The starting design is a 112-residue nanobody set against a mostly helical patch of its target, an anti-sigma factor antagonist from Actinoplanes (possibly one domain of it). All structures and binding effects here are computed rather than measured.

Target: MLPAPLWSAQVAAHDHTHTVTITGELDLHGADALRLLLIAELDTGDLSTVIADLADVTFLDSAALGALIRAYQHADDTGRQFLVRNPSRPVQRILEITGVNDILNPPADIKE

Starting nanobody: EVQLVESGGGLVQAGGSLRLSCVASGIDIEGAIMAWYRQPPGNERDWVATIFDDFPFSADSVKGRFTVSRDNAKNTLYLQMNSLEPEDTATYYCWDLHFRIWGQGTLVTVSS

Predicted starting complex, target first:
């Protein structure tokens, strides 16, 4: 089996925003690859906002959440912006019970 | 067996300080996403603070007064509580995202 991960990502750039649409199950096996992808996107170009679109993410464990938090911290350290959007109900629950929802997925009525 | 054991609770005067400890066994807290919750008498458990690596996050109600930290060598999570108020009276619980386990709790009583 050539592809190892149970997930994929597609990047679309619109103006100064790169949206990474993620599909599938995010777990320990994909966490490092996800982190590196998001950091590479954050380091691209002069000004960037990176949005991780989680609409098609069916599973997210603690290792994958750690990758999202590291991407957030990297963005904050480098004067860029990282957000997640469209978490499924199970993923939303994880963001809420860990207390990081307001940082990673701020209210939709605020433009970032 | 994965176990979380809280300690350090007690009776303290308003304005005082306490440091709570959560000793973990069966899990390596390095790189884990761990949290403190509290349950005031007659109420539900409320999120207090979360830590992942060196990234602490706190509820607005305790921001500036409570600090979450950890000692990886002792496999211990800490909650430093300063400027305690009577409304901080609660049983404080340590929690781990990966295994979704709770400790037994440690009671903090803040008298006016």
């Amino acid at each position: 089996m050539l592809p190892a991960p149970l997930w994929s990502a597609q990047v679309a750039a619109h103006d100064h925003t790169h949206t990474v649409t993620i599909t599938g199950e995010l777990d320990l096996h994909g966490a490092d690859a996800l982190r590196l992808l998001l950091i590479a996107e954050l380091d691209t170009g002069d000004l960037s906002t990176v949005i991780a679109d989680l609409a098609d993410v069916t599973f997210l464990d603690s290792a994958a959440l750690g990758a999202l938090i590291r991407a957030y911290q990297h963005a904050d350290d480098t004067g860029r912006q990282f957000l997640v959007r469209n978490p499924s109900r199970p993923v939303q629950r994880i963001l809420e019970i860990t207390g990081v929802n307001d940082i990673l997925n701020p209210p939709a009525d605020i433009k970032e | 067996e994965v176990q979380l054991v809280e300690s350090g609770g007690g009776l303290v005067q308003a304005g005082g300080s306490l440091r709570l400890s959560c000793v973990a066994s069966g899990i390596d807290i390095e790189g884990a996403i761990m949290a403190w919750y509290r349950q005031p008498p007659g109420n539900e458990r409320d999120w207090v603070a979360t830590i992942f690596d060196d990234f602490p996050f706190s509820a607005d109600s305790v921001k500036g007064r409570f600090t979450v930290s950890r000692d990886n060598a002792k496999n211990t999570l800490y909650l430093q509580m300063n400027s305690l108020e009577p409304e901080d009276t609660a049983t404080y619980y340590c929690w781990d995202l990966h295994f979704r386990i709770w400790g037994q709790g440690t009671l903090v009583t803040v008298s006016s």

Numbering runs sequentially along each chain, without an antibody scheme. The binder's CDR2 loop lays Phe52, Phe55 and Phe57 around target Ile69, while its Asp53 pairs with target Arg70. From CDR3, Trp95 and Leu97 rest on target Thr98, and from CDR1, Ile33 reaches target Leu65. Binder Tyr37 and Thr50 hydrogen-bond to the backbone of target Ile97 and Thr98, respectively, and framework Trp47 lies against target Thr98 and Gly99.

Each round mutates the best binder so far, called the baseline.

Round 1 combines Ile33→Glu, Asp53→Gln and Phe55→Tyr. Ile33 touches target Ser62 and Leu65, Asp53 salt-bridges to target Arg70, and Phe55 meets target Ile69 and Gln73. Do these mutations affect binding?

Prediction: They seem to, and binding weakens sharply. No reliable pose emerges. Putting a charge beside a leucine and removing a salt bridge could each be costly, but their effects can't be separated.

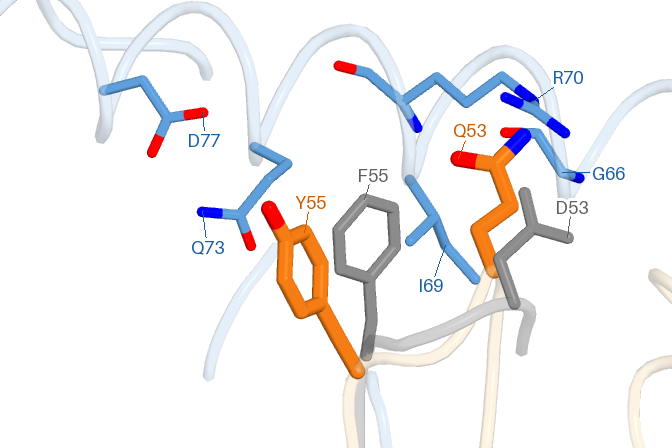
Phe55→Tyr and Asp53→Gln laid onto the starting pose near target Ile69, Arg70 and Gln73, with old side chains gray, new ones orange and target residues blue. Each close-up shows one of several predicted models, with close polar atoms joined by dashes; a bond that most other predictions lack is treated as absent in the text.

Round 2 pairs Asp53→Glu, at the salt bridge to target Arg70, with His98→Glu, at a hydrogen bond to target Ser62. Does this weaken or strengthen the association?

Prediction: It strengthens it, and this becomes the baseline. Glu53 keeps the salt bridge, while Glu98 only grazes Ser62. The longer acid at 53 may reach the arginine more comfortably, though either mutation could be responsible.

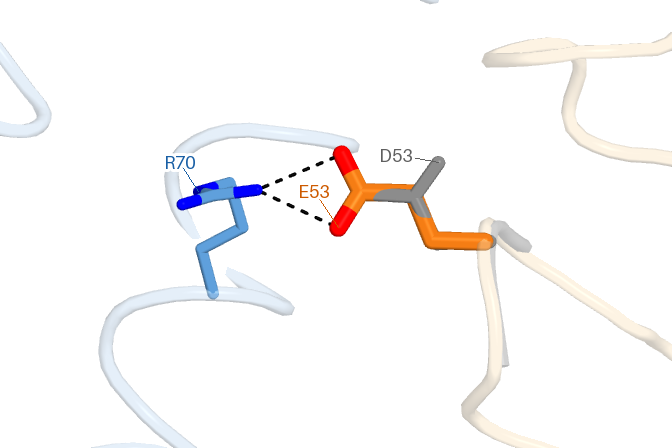
Asp53→Glu beside target Arg70.

Round 3 makes Arg100→Asp in CDR3, where the arginine just brushes target Ile94. Is it tolerated without loss of affinity?

Prediction: Yes, affinity even improves, and Asp100 is carried forward. It has no lasting contact with the target, so the contacts don't explain the gain.

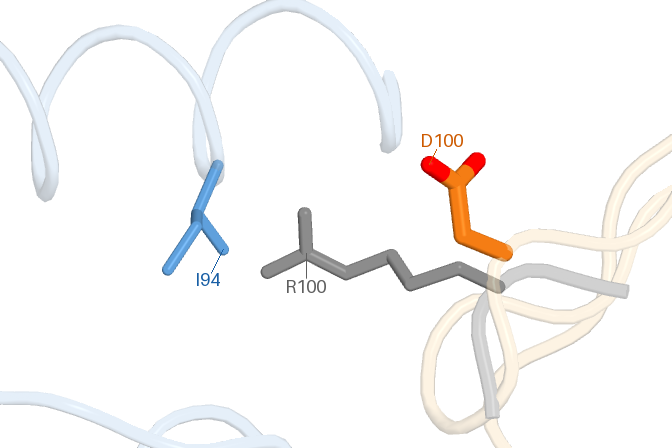
Arg100→Asp near target Ile94.

Round 4 makes Phe57→Asn, replacing a ring that sits against target Ile69, Val100 and Ile103. Does that hurt or help binding?

Prediction: It hurts, so Phe57 stays. Asn57 hydrogen-bonds to the backbone of target Gly99, while binder Trp47 loses a bond to the backbone of target Thr98. The new polar contact probably doesn't repay the lost hydrophobic cover.

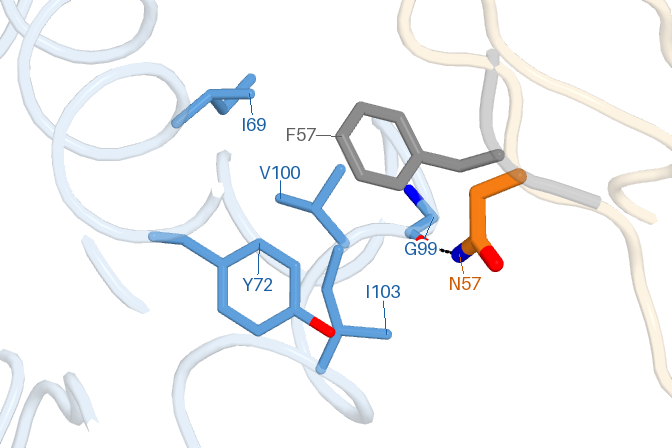
Phe57→Asn among target Ile69, Gly99, Val100 and Ile103.

Round 5 makes Trp95→Phe, shrinking the ring that lies on target Ile97 and Thr98. What does this do to binding?

Prediction: It leaves binding about the same, and the baseline keeps Trp95. Phe95 holds on to Ile97 but lets go of Thr98, suggesting that a smaller aromatic supplies most of what matters here.

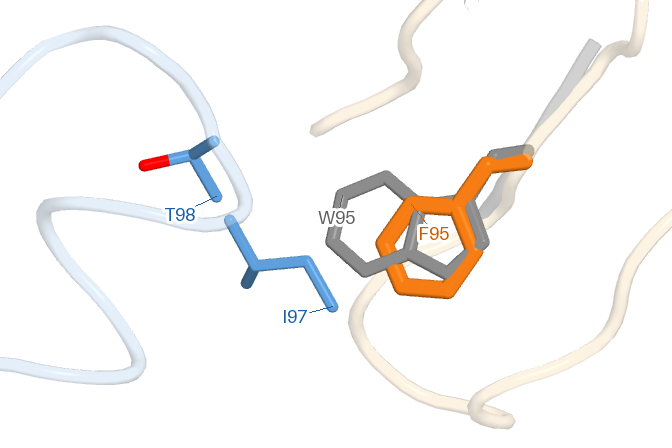
Trp95→Phe against target Ile97 and Thr98.

Round 6 makes Thr50→Val, where the threonine hydrogen-bonds to the backbone of target Thr98. Where does the variant stand relative to the baseline?

Prediction: Far behind, with no dependable pose. Valine is nearly the same shape as threonine but has a methyl in place of the hydroxyl. That points to the hydrogen bond as an anchor, since covering a backbone polar group without giving it a partner is costly.

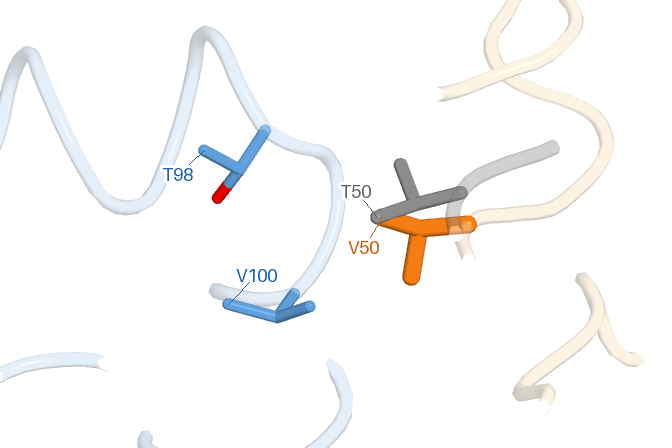
Thr50→Val near target Thr98 and Val100.

Round 7 combines Ala32→Leu in CDR1 and Asp54→Thr in CDR2. Neither original residue stays in touch with the target. Is binding affected?

Prediction: It seems so: binding improves, and both join the baseline. The new residues make no stable contact either. Elsewhere, binder Glu98 gains a hydrogen bond to target Ser62, and binder Trp47 loses its bond to the backbone of target Thr98. The benefit may be indirect, perhaps through loop shape.

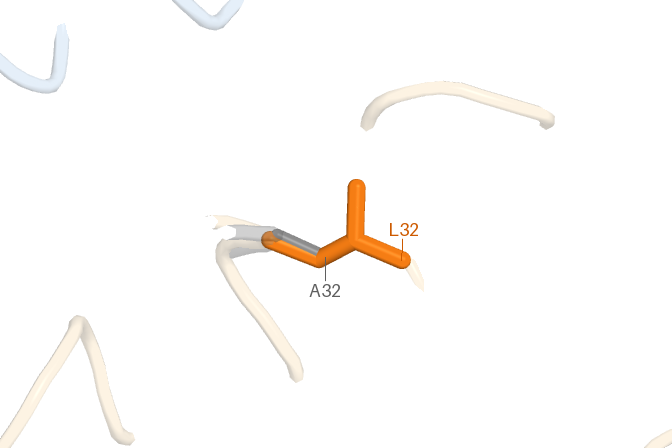
Ala32→Leu, with no target residue close enough to draw.

Round 8 makes Phe57→Asn on this new baseline, where the ring still covers target Ile69, Val100 and Ile103. Is the association weaker or stronger?

Prediction: Weaker, and Phe57 remains. Asn57 again bonds to the backbone of target Gly99. Binder Phe55 picks up target Ile69 and Tyr72, and binder Thr50 settles against target Thr98 as Trp47 leaves it. These adjustments apparently can't replace the ring.

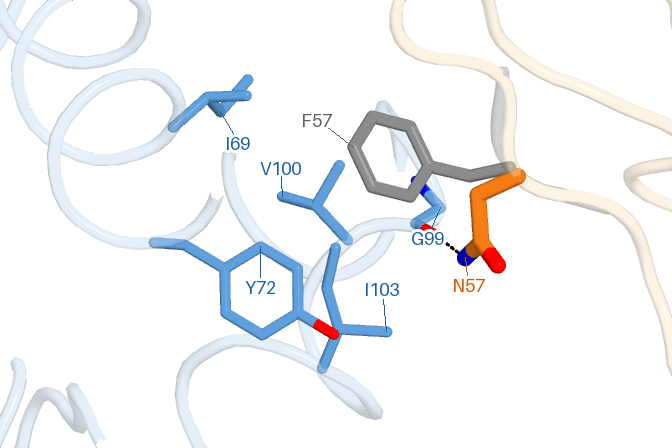
Phe57→Asn with target Ile69, Tyr72, Gly99, Val100 and Ile103.

Round 9 pairs Phe55→Asn with Leu97→Phe. Phe55 leans on target Gln73, and Leu97 on target Ser62 and Thr98. Does affinity survive the swaps?

Prediction: No, some is lost, and neither is kept. Asn55 still meets Gln73, and Phe97 extends to target Leu65 and Ile94, but binder Trp47 slips off Thr98. The larger ring may crowd the interface, or position 55 may miss its hydrophobic bulk.

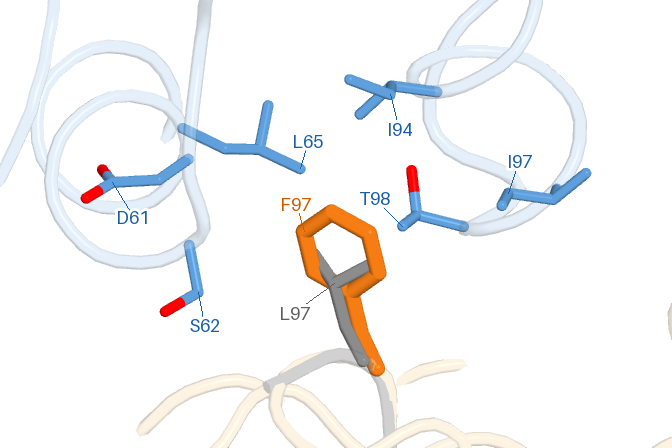
Leu97→Phe among target Ser62, Leu65, Ile94 and Thr98.

Round 10 makes Leu97→Ile alone, at the side chain spanning target Ser62 and Thr98. Does this help or hurt?

Prediction: It hurts binding badly, so leucine stays. The isoleucine keeps Thr98 but loses Ser62. These side chains are equal in size and similarly hydrophobic, so shape is the likely issue: isoleucine branches closer to the backbone and fills the space differently.

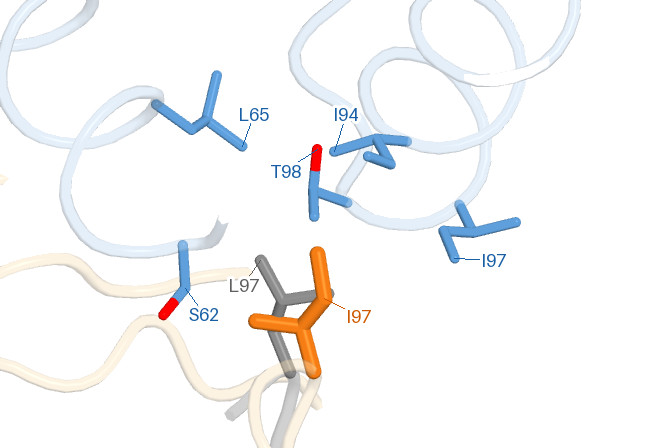
Leu97→Ile near target Ser62, Leu65 and Thr98.

Round 11 combines Glu53→Asp, at the salt bridge to target Arg70, with Phe55→His, beside target Gln73. What happens to binding?

Prediction: It is greatly impaired, and the baseline holds. Both contacts persist, so they don't explain the drop. A shorter acid and a more polar ring are both plausible contributors.

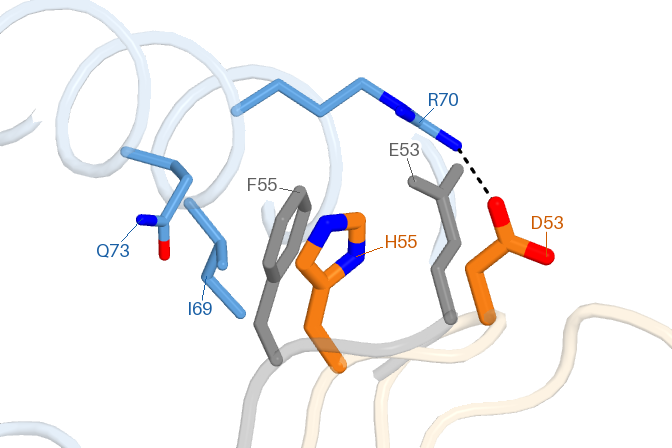
Phe55→His and Glu53→Asp beside target Ile69, Arg70 and Gln73.

Round 12 makes Trp95→Ser and Leu97→Asn. Both original residues touch target Thr98, with the tryptophan also on target Ile97 and the leucine on target Ser62. How does the variant compare with the baseline?

Prediction: It falls far behind, and its pose is uncertain. Small polar side chains probably strip CDR3 of the hydrophobic surface it presents to the target.

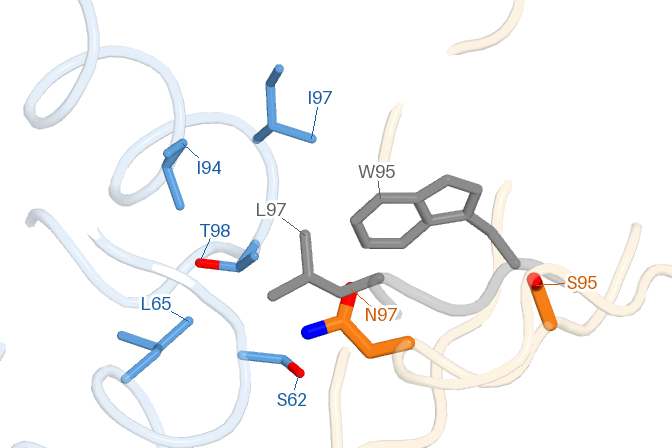
Leu97→Asn and Trp95→Ser near target Ser62, Ile97 and Thr98.

Round 13 combines Phe52→Leu, Phe55→Gln and Leu97→Arg. Phe52 lies across target Gly66, Ile69 and Arg70, Phe55 meets target Gln73, and Leu97 meets target Ser62 and Thr98. Does the trio affect binding?

Prediction: It appears to weaken binding severely and is dropped. No trustworthy pose is found. Losing aromatic rings and bringing a charge into a largely nonpolar spot could both matter.

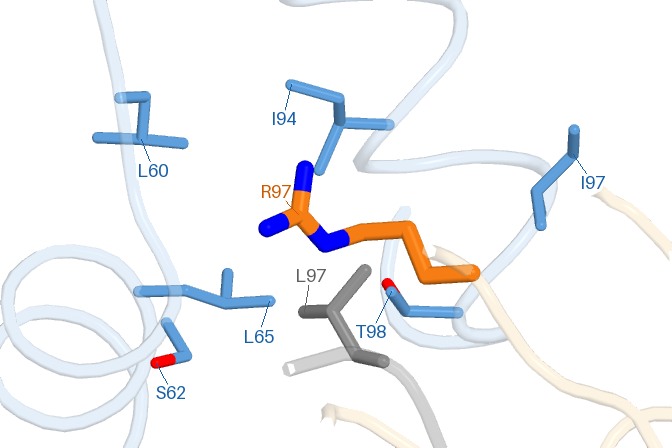
Leu97→Arg near target Ser62, Leu65, Ile94 and Thr98.

Round 14 makes Phe55→Met, Pro56→Lys and Phe57→Asn. Phe55 touches target Gln73, Pro56 has no regular partner, and Phe57 covers target Ile69, Val100 and Ile103. Does this weaken or strengthen the association?

Prediction: It strengthens it, and all three enter the baseline. Met55 now lies on Ile69 and Ile103, while Asn57 hydrogen-bonds to target Asp102 as well as the Gly99 backbone. Lys56 has no steady partner. Binder Ile33 gains Ile69, and Thr50 takes over from Trp47 against target Thr98.

Asn57 alone was a setback on the same baseline, so its neighbors make the difference. Methionine plausibly assumes the ring's hydrophobic job, and removing proline may let the loop adjust.

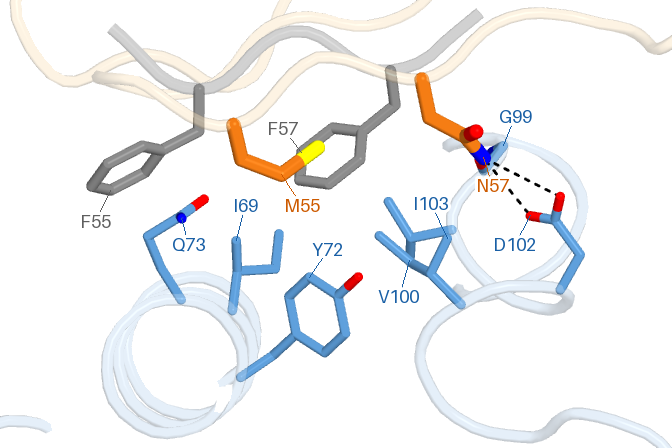
Phe57→Asn and Phe55→Met among target Ile69, Gly99, Asp102 and Ile103.

Round 15 pairs Ile33→Asp with Leu97→Met. Ile33 now contacts target Leu65, Ile69 and Thr98, and Leu97 contacts target Ser62 and Thr98. Is the pair tolerated?

Prediction: No, affinity drops steeply, and the baseline stands. The complex can't be placed with confidence. As in round 1, an acid at 33 would face hydrophobic residues, though methionine may share the blame.

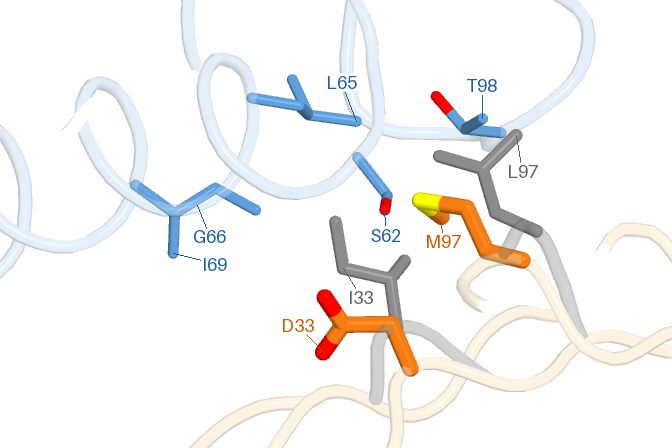
Leu97→Met and Ile33→Asp near target Ser62, Leu65, Ile69 and Thr98.

Round 16 makes Thr50→Met and Phe52→Trp. Thr50 both touches target Thr98 and bonds to its backbone, while Phe52 covers target Gly66, Ile69 and Arg70. Do the larger side chains hurt or help?

Prediction: They hurt binding a great deal and aren't kept. Trp52 has the same partners, and Met50 spreads over target Thr98, Gly99 and Val100 without the hydrogen bond. Binder Asn57 gains target Ile103, while binder Ile33 loses Ile69. The missing hydroxyl echoes round 6, but the extra bulk may also count.

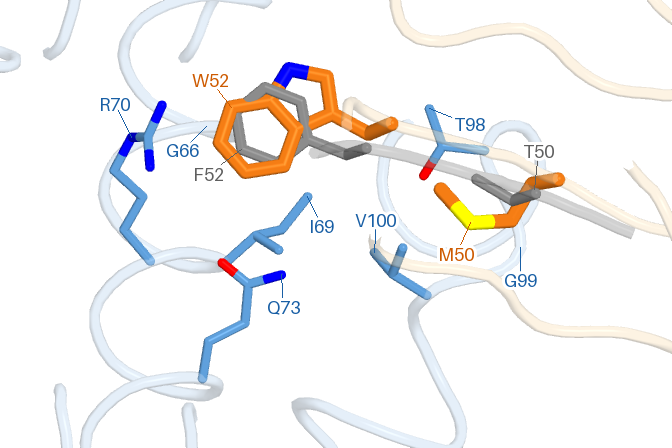
Phe52→Trp and Thr50→Met against target Gly66, Ile69, Arg70, Thr98 and Val100.

Round 17 combines Thr54→Gly and Glu98→Arg. Thr54 only skims target Gln73, and Glu98 hydrogen-bonds to target Ser62. What do they do to binding?

Prediction: They leave it essentially unchanged, so the baseline stays. Gly54 and Arg98 make only glancing contact with those same partners. Unless the effects cancel, neither this hydrogen bond nor the charge at 98 seems essential.

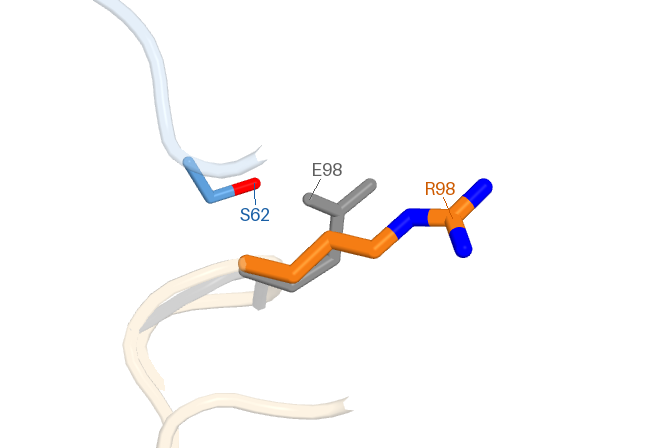
Glu98→Arg beside target Ser62.

Round 18 pairs Ile33→Leu with Asn57→Met. Ile33 sits against target Leu65, Ile69 and Thr98, and Asn57 bonds to target Gly99 and Asp102. Where does this variant stand on binding?

Prediction: Far behind the baseline. Leu33 retains only Thr98, Met57 trades its predecessor's hydrogen bonds for contact with target Val100 and Ile103, and binder Phe52 loses target Arg70. A poorer fit at either position could be responsible.

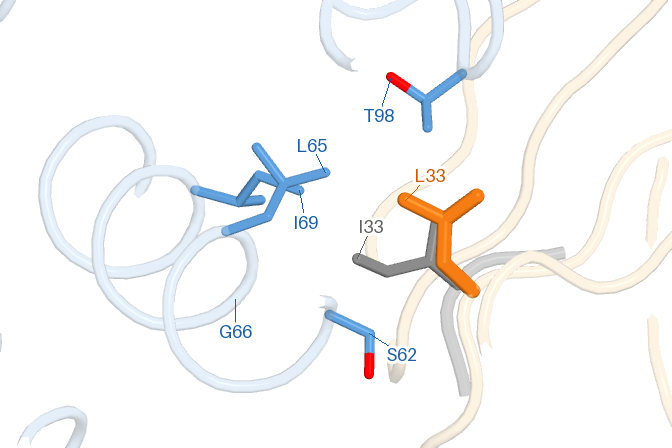
Ile33→Leu near target Leu65, Ile69 and Thr98.

The best design overall is the one from round 14. It carries Ala32→Leu, Asp53→Glu, Asp54→Thr, Phe55→Met, Pro56→Lys, Phe57→Asn, His98→Glu and Arg100→Asp, and is predicted to bind far better than the start, with a confidently modelled interface.

Final nanobody: EVQLVESGGGLVQAGGSLRLSCVASGIDIEGLIMAWYRQPPGNERDWVATIFETMKNSADSVKGRFTVSRDNAKNTLYLQMNSLEPEDTATYYCWDLEFDIWGQGTLVTVSS

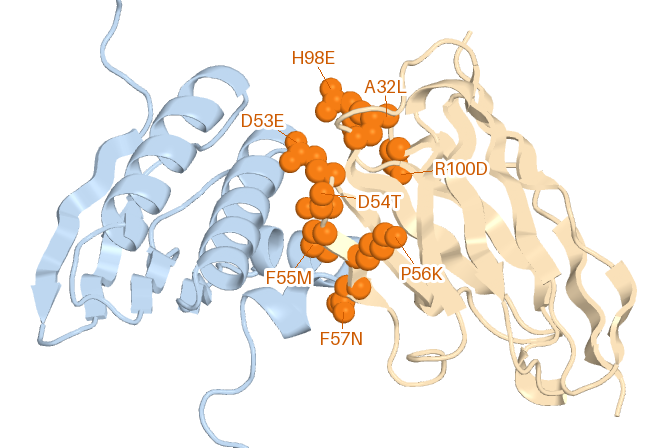
The whole final complex, with the target pale blue, the binder pale orange and side chains that differ from the start as orange spheres.

For this target, the predictions favor closely fitted hydrophobic side chains alongside a few polar anchors. The clearest preferences, each tested alone, are binder Thr50, whose hydroxyl meets the backbone of target Thr98, and binder Leu97, spanning target Ser62 and Thr98. At binder position 95, either tryptophan or phenylalanine serves against target Ile97.

Combined mutations give less direct support for binder Ile33 over target Leu65 and Ile69, Phe52 over target Gly66, and Glu53 paired with target Arg70. Target Ile69 and Ile103 appear to want hydrophobic cover, either from binder Phe57 or from Met55 in the Met55–Lys56–Asn57 loop, which also bonds to target Gly99 and Asp102. Binder Tyr37 and Trp47 remain at the interface but are untested, while positions 54 and 98 look more forgiving.

The predictions argue against acids at binder position 33, losing the hydroxyl at 50, small polar replacements at 95 and 97 together, and Asn57 without its accompanying loop changes. Even isoleucine is a poor substitute for binder Leu97, so shape appears to matter there as well as hydrophobicity.